Side-chain changes in a minibinder for polymerase delta-interacting protein 2

The target is polymerase delta-interacting protein 2: MGMREAQNSHVYWWRYCIRLENLDSDVVQLRERHWRIFSLSGTLETVRGRGVVGREPVLSKEQPAFQYSSHVSLQASSGHMWGTFRFERPDGSHFDVRIPPFSLESNKDEKTPPSGLHW

The starting binder is: DTVNIRIIFKDGKIWIQSPEFNMPPDEYSPRFVELENEIFSLADKLGDKNLSKKDREELVRLFKEALEEAKEVAKQQ

Here is the predicted structure of the unmutated complex.
């Protein structure tokens, strides 16, 4: 009787969209992201790295907004995601912005899964 | 399907808009600040790979409780 196996074969996907808007005159640059992802199955993942989506956007008077979308997956139908963004000022100092937890909920699970179908 | 988060720098302050939290920073109640700090502290502890199963389960319970209370407090602000 084999007992060591994956908990389930289902992978749940969520899209999240982050929009940064700098309405102040001071320039800031996003340098690092640090995400924590907690599933209700009890797993905790950490994603840490430079920038977002391969970019380290500068938010200035000429370019005050930056928006990106990405995906996160869990082997459970719900969880939470939170973290920090680290920004840099022109003088080289840094500050962190806490992103409070937001829910990853599978309340609309009618979408086509990412697994292979014939299309 | 898309969770939308906005981070707004305005008047020297930072405003986070999300489905669960949409409060200007200067309107955070003392209780919400305590809960946010607790949530982040618990998350740091959950990252400790040396946790026993018992300690991990307790931290998970505390994390979930703090999160639910923070959501409730945010609704009342």
């Amino acid at each position: 009787m084999g007992m060591r196996e994956a908990q389930n074969s289902h992978v749940y996907w969520w899209r999240y969209c982050i929009r940064l808007e700098n309405l102040d005159s001071d320039v800031v640059q996003l340098r690092e992201r640090h995400w924590r992802i907690f599933s209700l199955s009890g797993t905790l993942e950490t994603v840490r790295g430079r920038g977002v989506v391969g970019r380290e956007p500068v938010l200035s008077k000429e370019q005050p907004a930056f928006q990106y979308s990405s995906h996160v997956s869990l082997q459970a139908s719900s969880g939470h995601m939170w973290g920090t963004f680290r920004f840099e000022r022109p003088d080289g100092s840094h500050f962190d912005v806490r992103i409070p937890p937001f829910s990853l909920e599978s309340n609309k699970d009618e979408k086509t899964p990412p697994s292979g179908l014939h299309w | 399907d898309t969770v939308n988060i906005r981070i707004i720098f305005k008047d020297g302050k930072i405003w986070i808009q999300s489905p669960e939290f949409n409060m200007p920073p200067d309107e955070y109640s003392p209780r919400f600040v305590e809960l946010e700090n607790e949530i982040f502290s618990l998350a740091d502890k959950l990252g400790d790979k040396n946790l026993s199963k018992k300690d991990r389960e307790e931290l998970v319970r505390l994390f979930k409780e703090a999160l639910e209370e923070a959501k409730e407090v945010a609704k009342q602000q």

All structures here are computed, and the effect of each substitution is inferred from those predictions rather than measured.

How is E36K expected to bind relative to the starting design? Likely comparably, so the start remains the running best. E36, in the binder's first helix, lies against target R98, whereas lysine finds no lasting partner. The target's R98 also loses its hydrogen bond to binder N37, while binder F40 shifts from target W82 toward I99 and P100. An acid at position 36 appears dispensable.

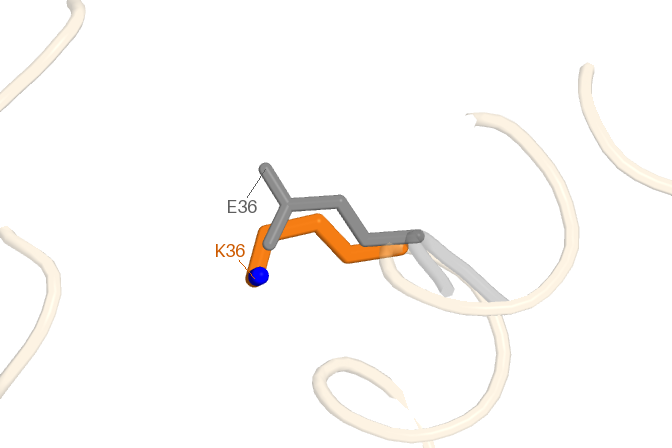
E36K, with the old binder laid onto the new pose: old side chain gray, new orange, and target residues blue, though none is close enough to appear here. Only one of the repeated predictions is pictured each time, with dashes for its possible hydrogen bonds; the discussion ignores those that don't recur across predictions.

Briefly, what does I5Q do to binding? It impairs it, by prediction. I5, on the binder's first strand, touches target I18 and F102 and forms backbone hydrogen bonds with C17 and R19. Glutamine adds a bond to the target's P100 backbone, but the C17 pairing passes to binder N4 and the R15 pairing is lost. A polar amide among hydrophobic residues probably disturbs the strand's alignment.

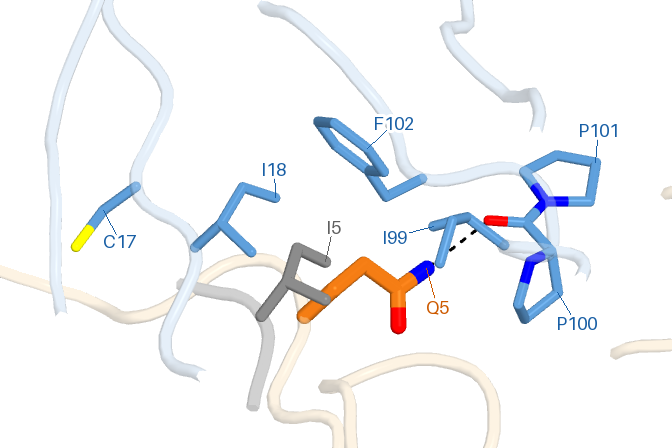
I5Q with target C17, I18, P100 and F102.

Is binding better after R6K, or not? Not better; it is predicted to be unchanged. On the first strand, lysine keeps arginine's salt bridge to target E21 and likewise sits near the positive R19, so the balance of charges is much the same.

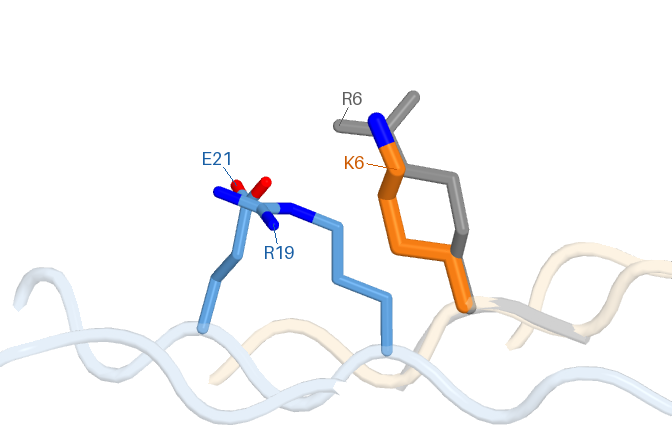
R6K with target R19 and E21.

If the R6N variant were made, would it lose grip on the target? No, its modelled grip stays about the same. Asparagine gives up the salt bridge to target E21 and only grazes R19. The lost attraction and the relieved repulsion may cancel, or neither may matter much.

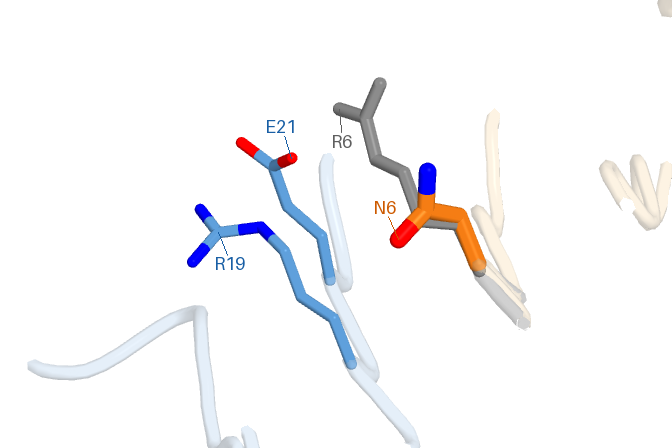
R6N with target R19 and E21.

Is binding preserved in the A43G variant? It is predicted to be preserved and improved, making this the running best. In the first helix, A43 hydrogen-bonds through its backbone to target R36; glycine loses that bond and merely brushes L44 and W82. Binder L46 gains contact with target F38 as binder K64 loses it. The helices may settle differently, but the contacts do not clearly explain the gain.

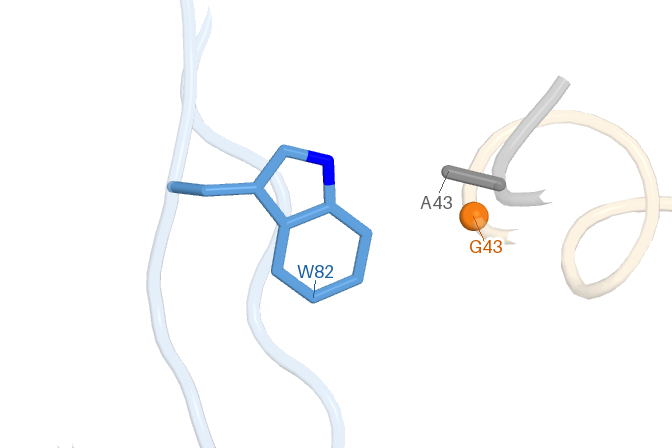
A43G with target W82.

Could D11E boost binding? No, predicted binding stays level. This binder loop residue bonds to target D24 through its backbone, which either acid can do. Glutamate avoids the close approach of the negative charges, to no evident benefit.

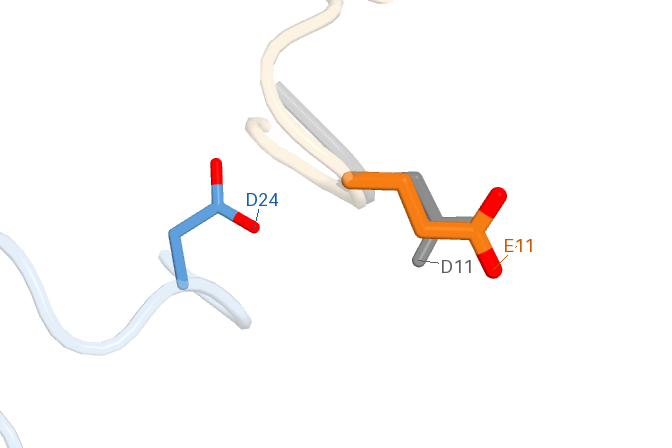
D11E with target D24.

What is the expected outcome of T2I/F40R relative to the running best? Binding is likely impaired. Near the binder's N-terminus, isoleucine keeps threonine's contacts with target R15, Y16 and C17. F40, in the first helix, rests on target W82, G83 and R98; arginine adds hydrogen bonds to G83, T84 and I99 but brings positive charge beside R98. That repulsion and the missing ring are plausible causes, though the substitutions are not tested separately.

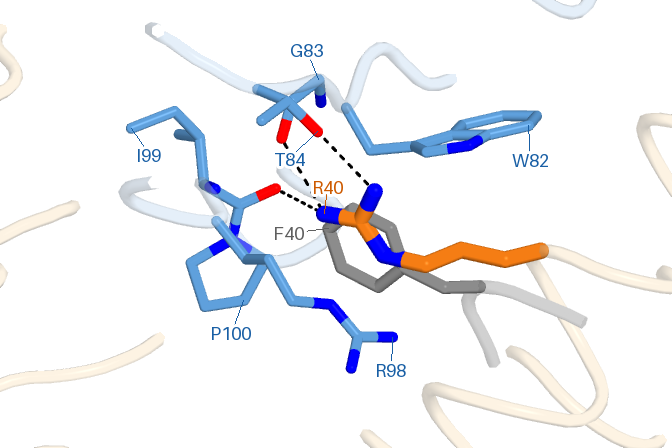
F40R with target W82, G83, T84, R98 and I99.

In short, how does F21Y affect binding? It has essentially no predicted effect. The ring, on the binder's third strand, still meets target P100, and tyrosine adds a hydrogen bond to the P101 backbone. Such a bond may only repay the cost of taking the hydroxyl out of water.

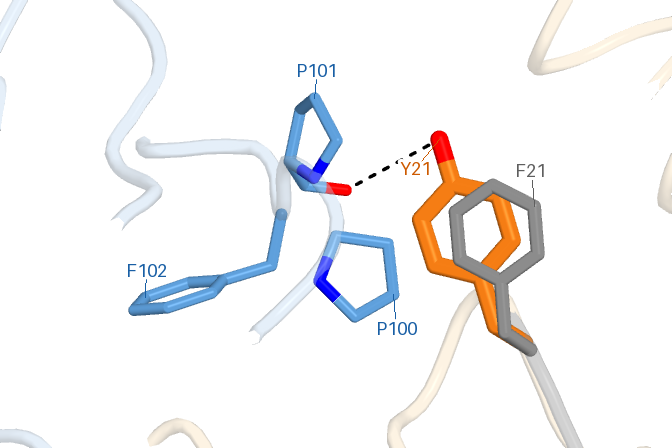
F21Y with target P100, P101 and F102.

Does N37W make binding better, or not? It does not; the computed binding is worse. N37, in the first helix, hydrogen-bonds to target R98, while tryptophan only leans against it. A bulky ring seems a poorer neighbour for this arginine than a small amide.

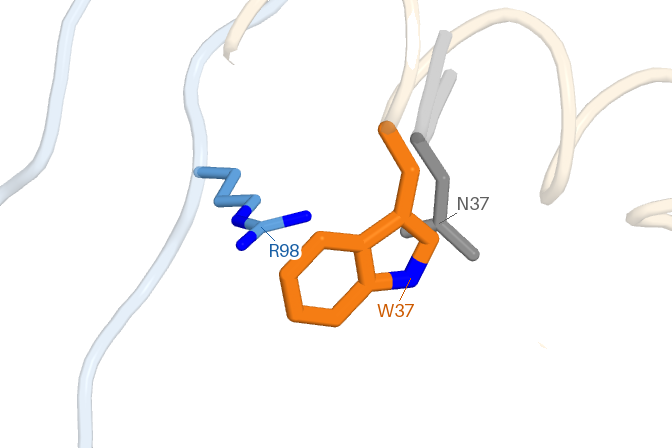
N37W with target R98.

Would an E36D variant lose its hold on the target? Yes, its hold is expected to loosen. Glutamate's contact with target R98 becomes a salt bridge from aspartate, so the contacts do not explain the loss. Since lysine is tolerated here, aspartate's weaker preference for helices is one possible reason.

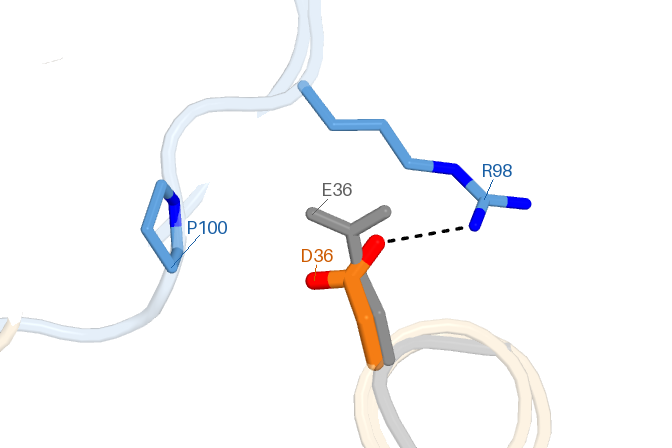
E36D with target R98 and P100.

Is binding preserved with F9E/R56N? No, it is predicted to fall sharply. F9, on the first strand, nestles among target F87, F95 and V97. Glutamate keeps the backbone pairing and forms a salt bridge with target R89, but leaves that hydrophobic cluster and approaches the negative D24. In the second helix, R56N removes a hydrogen bond to the backbone of target G42. Losing the ring is probably costly, although either substitution could contribute.

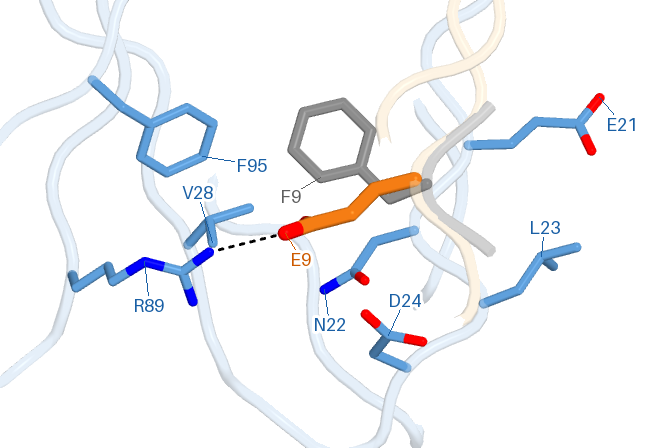
F9E with target D24, V28, R89 and F95.

Could F40D strengthen the interaction? No, the prediction is for reduced binding. Aspartate hydrogen-bonds to target W82 and forms a salt bridge with R98, replacing phenylalanine's packing against W82, G83 and R98. Even a complementary charge seems a poor exchange for a broad nonpolar face here.

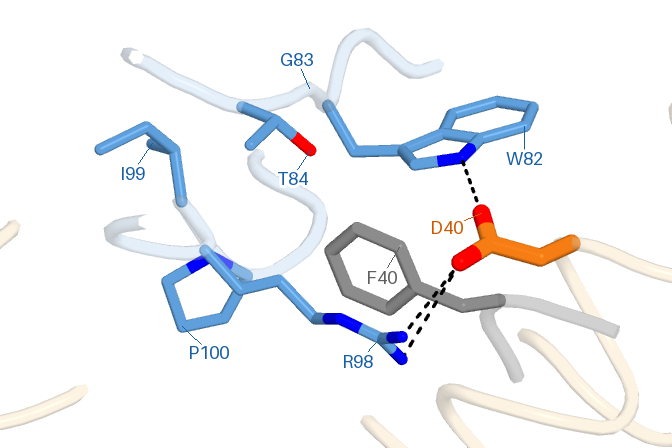
F40D with target W82, G83 and R98.

How should I5V/F40I compare with the running best? Its predicted binding is greatly impaired. Valine retains the strand pairing and the contacts with target I18 and F102, while isoleucine at 40 hardly reaches target W82 and R98. Hydrophobicity without phenylalanine's shape may be insufficient, though a cost from the smaller valine cannot be excluded.

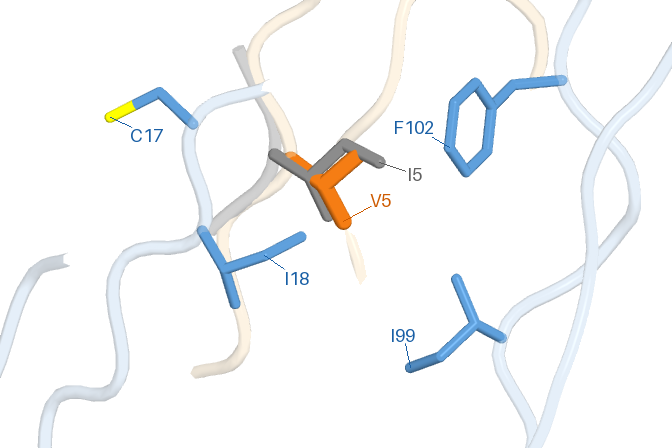
I5V with target C17, I18, I99 and F102.

Briefly, what does F63L do to binding? It improves it in the prediction, and joins A43G in the running best. In the second helix, F63 touches target H80 and W82, whereas leucine touches F38 and W82. Binder I39 also reaches target W82, and binder L46 moves from target F38 to L44. The smaller hydrophobic side chain may let both helices fit this aromatic patch more snugly.

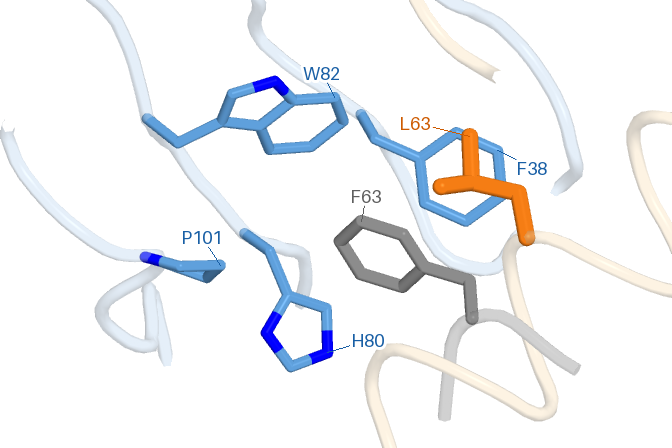
F63L with target F38, H80, W82 and P101.

Is binding any better after D1G? No, it is computed to be about the same. The binder's first residue only skims target R15 and E110 as aspartate, and W14, R15 and K108 as glycine, so it probably has little to lose.

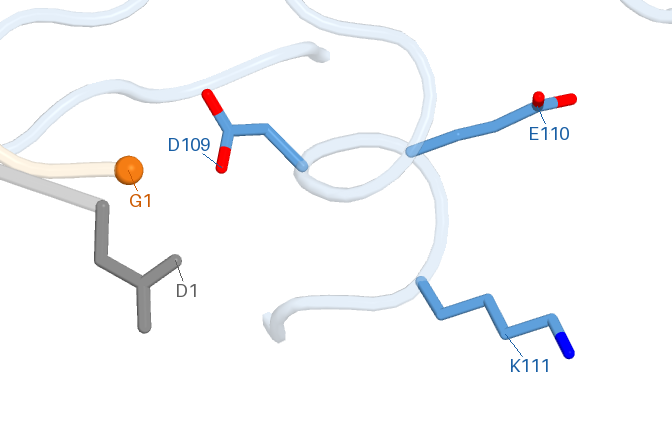
D1G with target D109, E110 and K111.

If F32I were made, would the binder's grip slacken? No, its predicted grip holds steady. F32, in the first helix, touches target P100, and isoleucine makes no consistent contact. This ring's contribution appears minor.

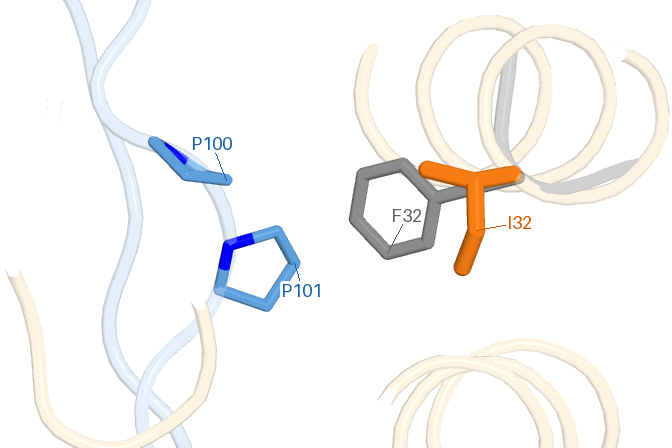
F32I with target P100 and P101.

Does the V3I/E36A variant preserve binding? Yes, expected binding is essentially preserved. On the first strand, isoleucine keeps valine's backbone bonds and its contacts with target Y16 and F102, and adds W14. Alanine drops the salt bridge that E36 makes with target R98 in the running best. Both substitutions may be neutral, or they may offset each other.

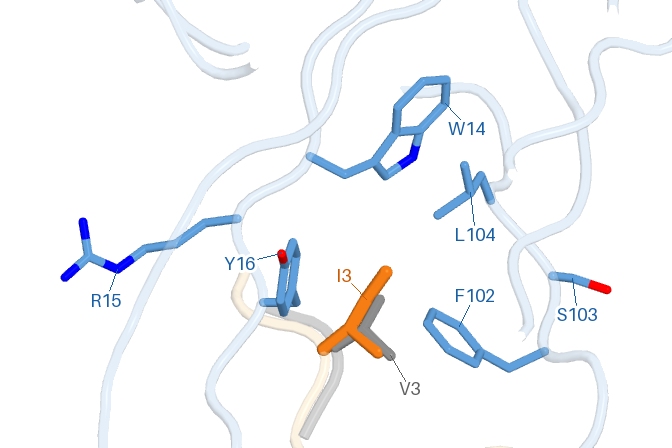
V3I with target W14, R15, Y16 and F102.

Could E20L/G43V boost binding? Yes, it is predicted to, and it becomes the running best. The binder's loop residue E20 touches target F102 and hydrogen-bonds to S103, all of which leucine gives up. Valine at 43 settles against target R36, L44 and W82, which glycine scarcely reaches. Filling that space may help, but valine is not tested alone, and glycine's earlier advantage over alanine shows that bigger is not simply better here.

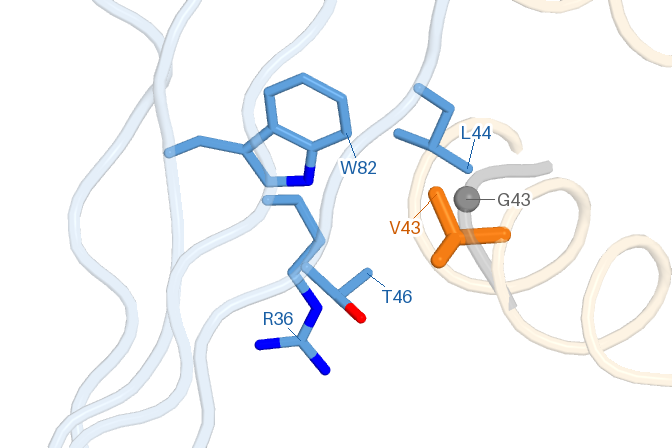
G43V with target R36, L44, T46 and W82.

What is expected of S18L relative to the running best? Binding is likely impaired. On the second strand, serine lightly touches target P100, while leucine presses against P100 and F102. Meanwhile binder I5, R6 and I7 lose packing with target I99, R19 and V97, respectively. The added bulk may gain local contact at the first strand's expense.

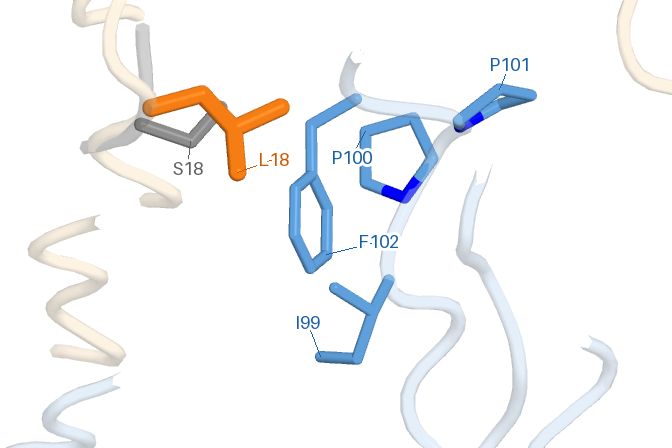
S18L with target I99, P100, P101 and F102.

The best design overall carries E20L/A43V/F63L relative to the start and is predicted to bind far better: DTVNIRIIFKDGKIWIQSPLFNMPPDEYSPRFVELENEIFSLVDKLGDKNLSKKDREELVRLLKEALEEAKEVAKQQ

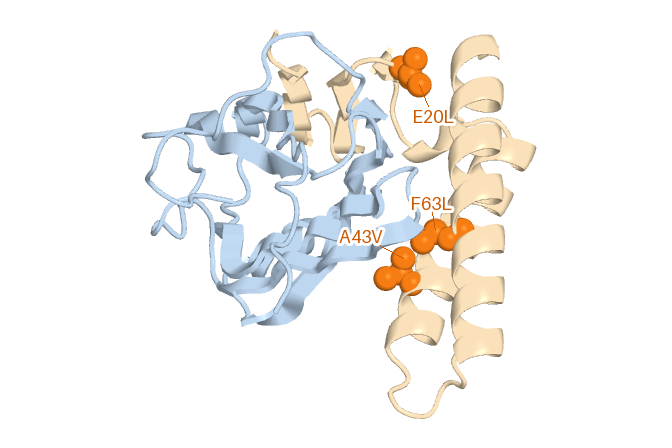
The final complex, with the target pale blue, the binder pale orange and side chains that differ from the start as orange spheres.

The predictions favor a binder whose first strand pairs its backbone with target R15 through L23 and presents hydrophobic side chains: valine or isoleucine at 3, isoleucine at 5 and the unvaried 7, and phenylalanine at 9, facing target F87, F95 and V97. On the binder's helices, they favor phenylalanine at 40 against target W82 and R98, asparagine at 37 beside R98, and leucine at 63 against F38 and W82. Valine at 43 is favored in combination with leucine at 20.

Binder positions 1, 6, 11, 21 and 32 tolerate the substitutions tried, and 36 accepts lysine or, alongside V3I, alanine. The predictions disfavor glutamine at 5, aspartate at 36, bulky residues at 18 and 37, and every variant that removes the ring at 9 or 40. New hydrogen bonds and salt bridges repeatedly fail to make up for the loss of a well-fitted hydrophobic side chain.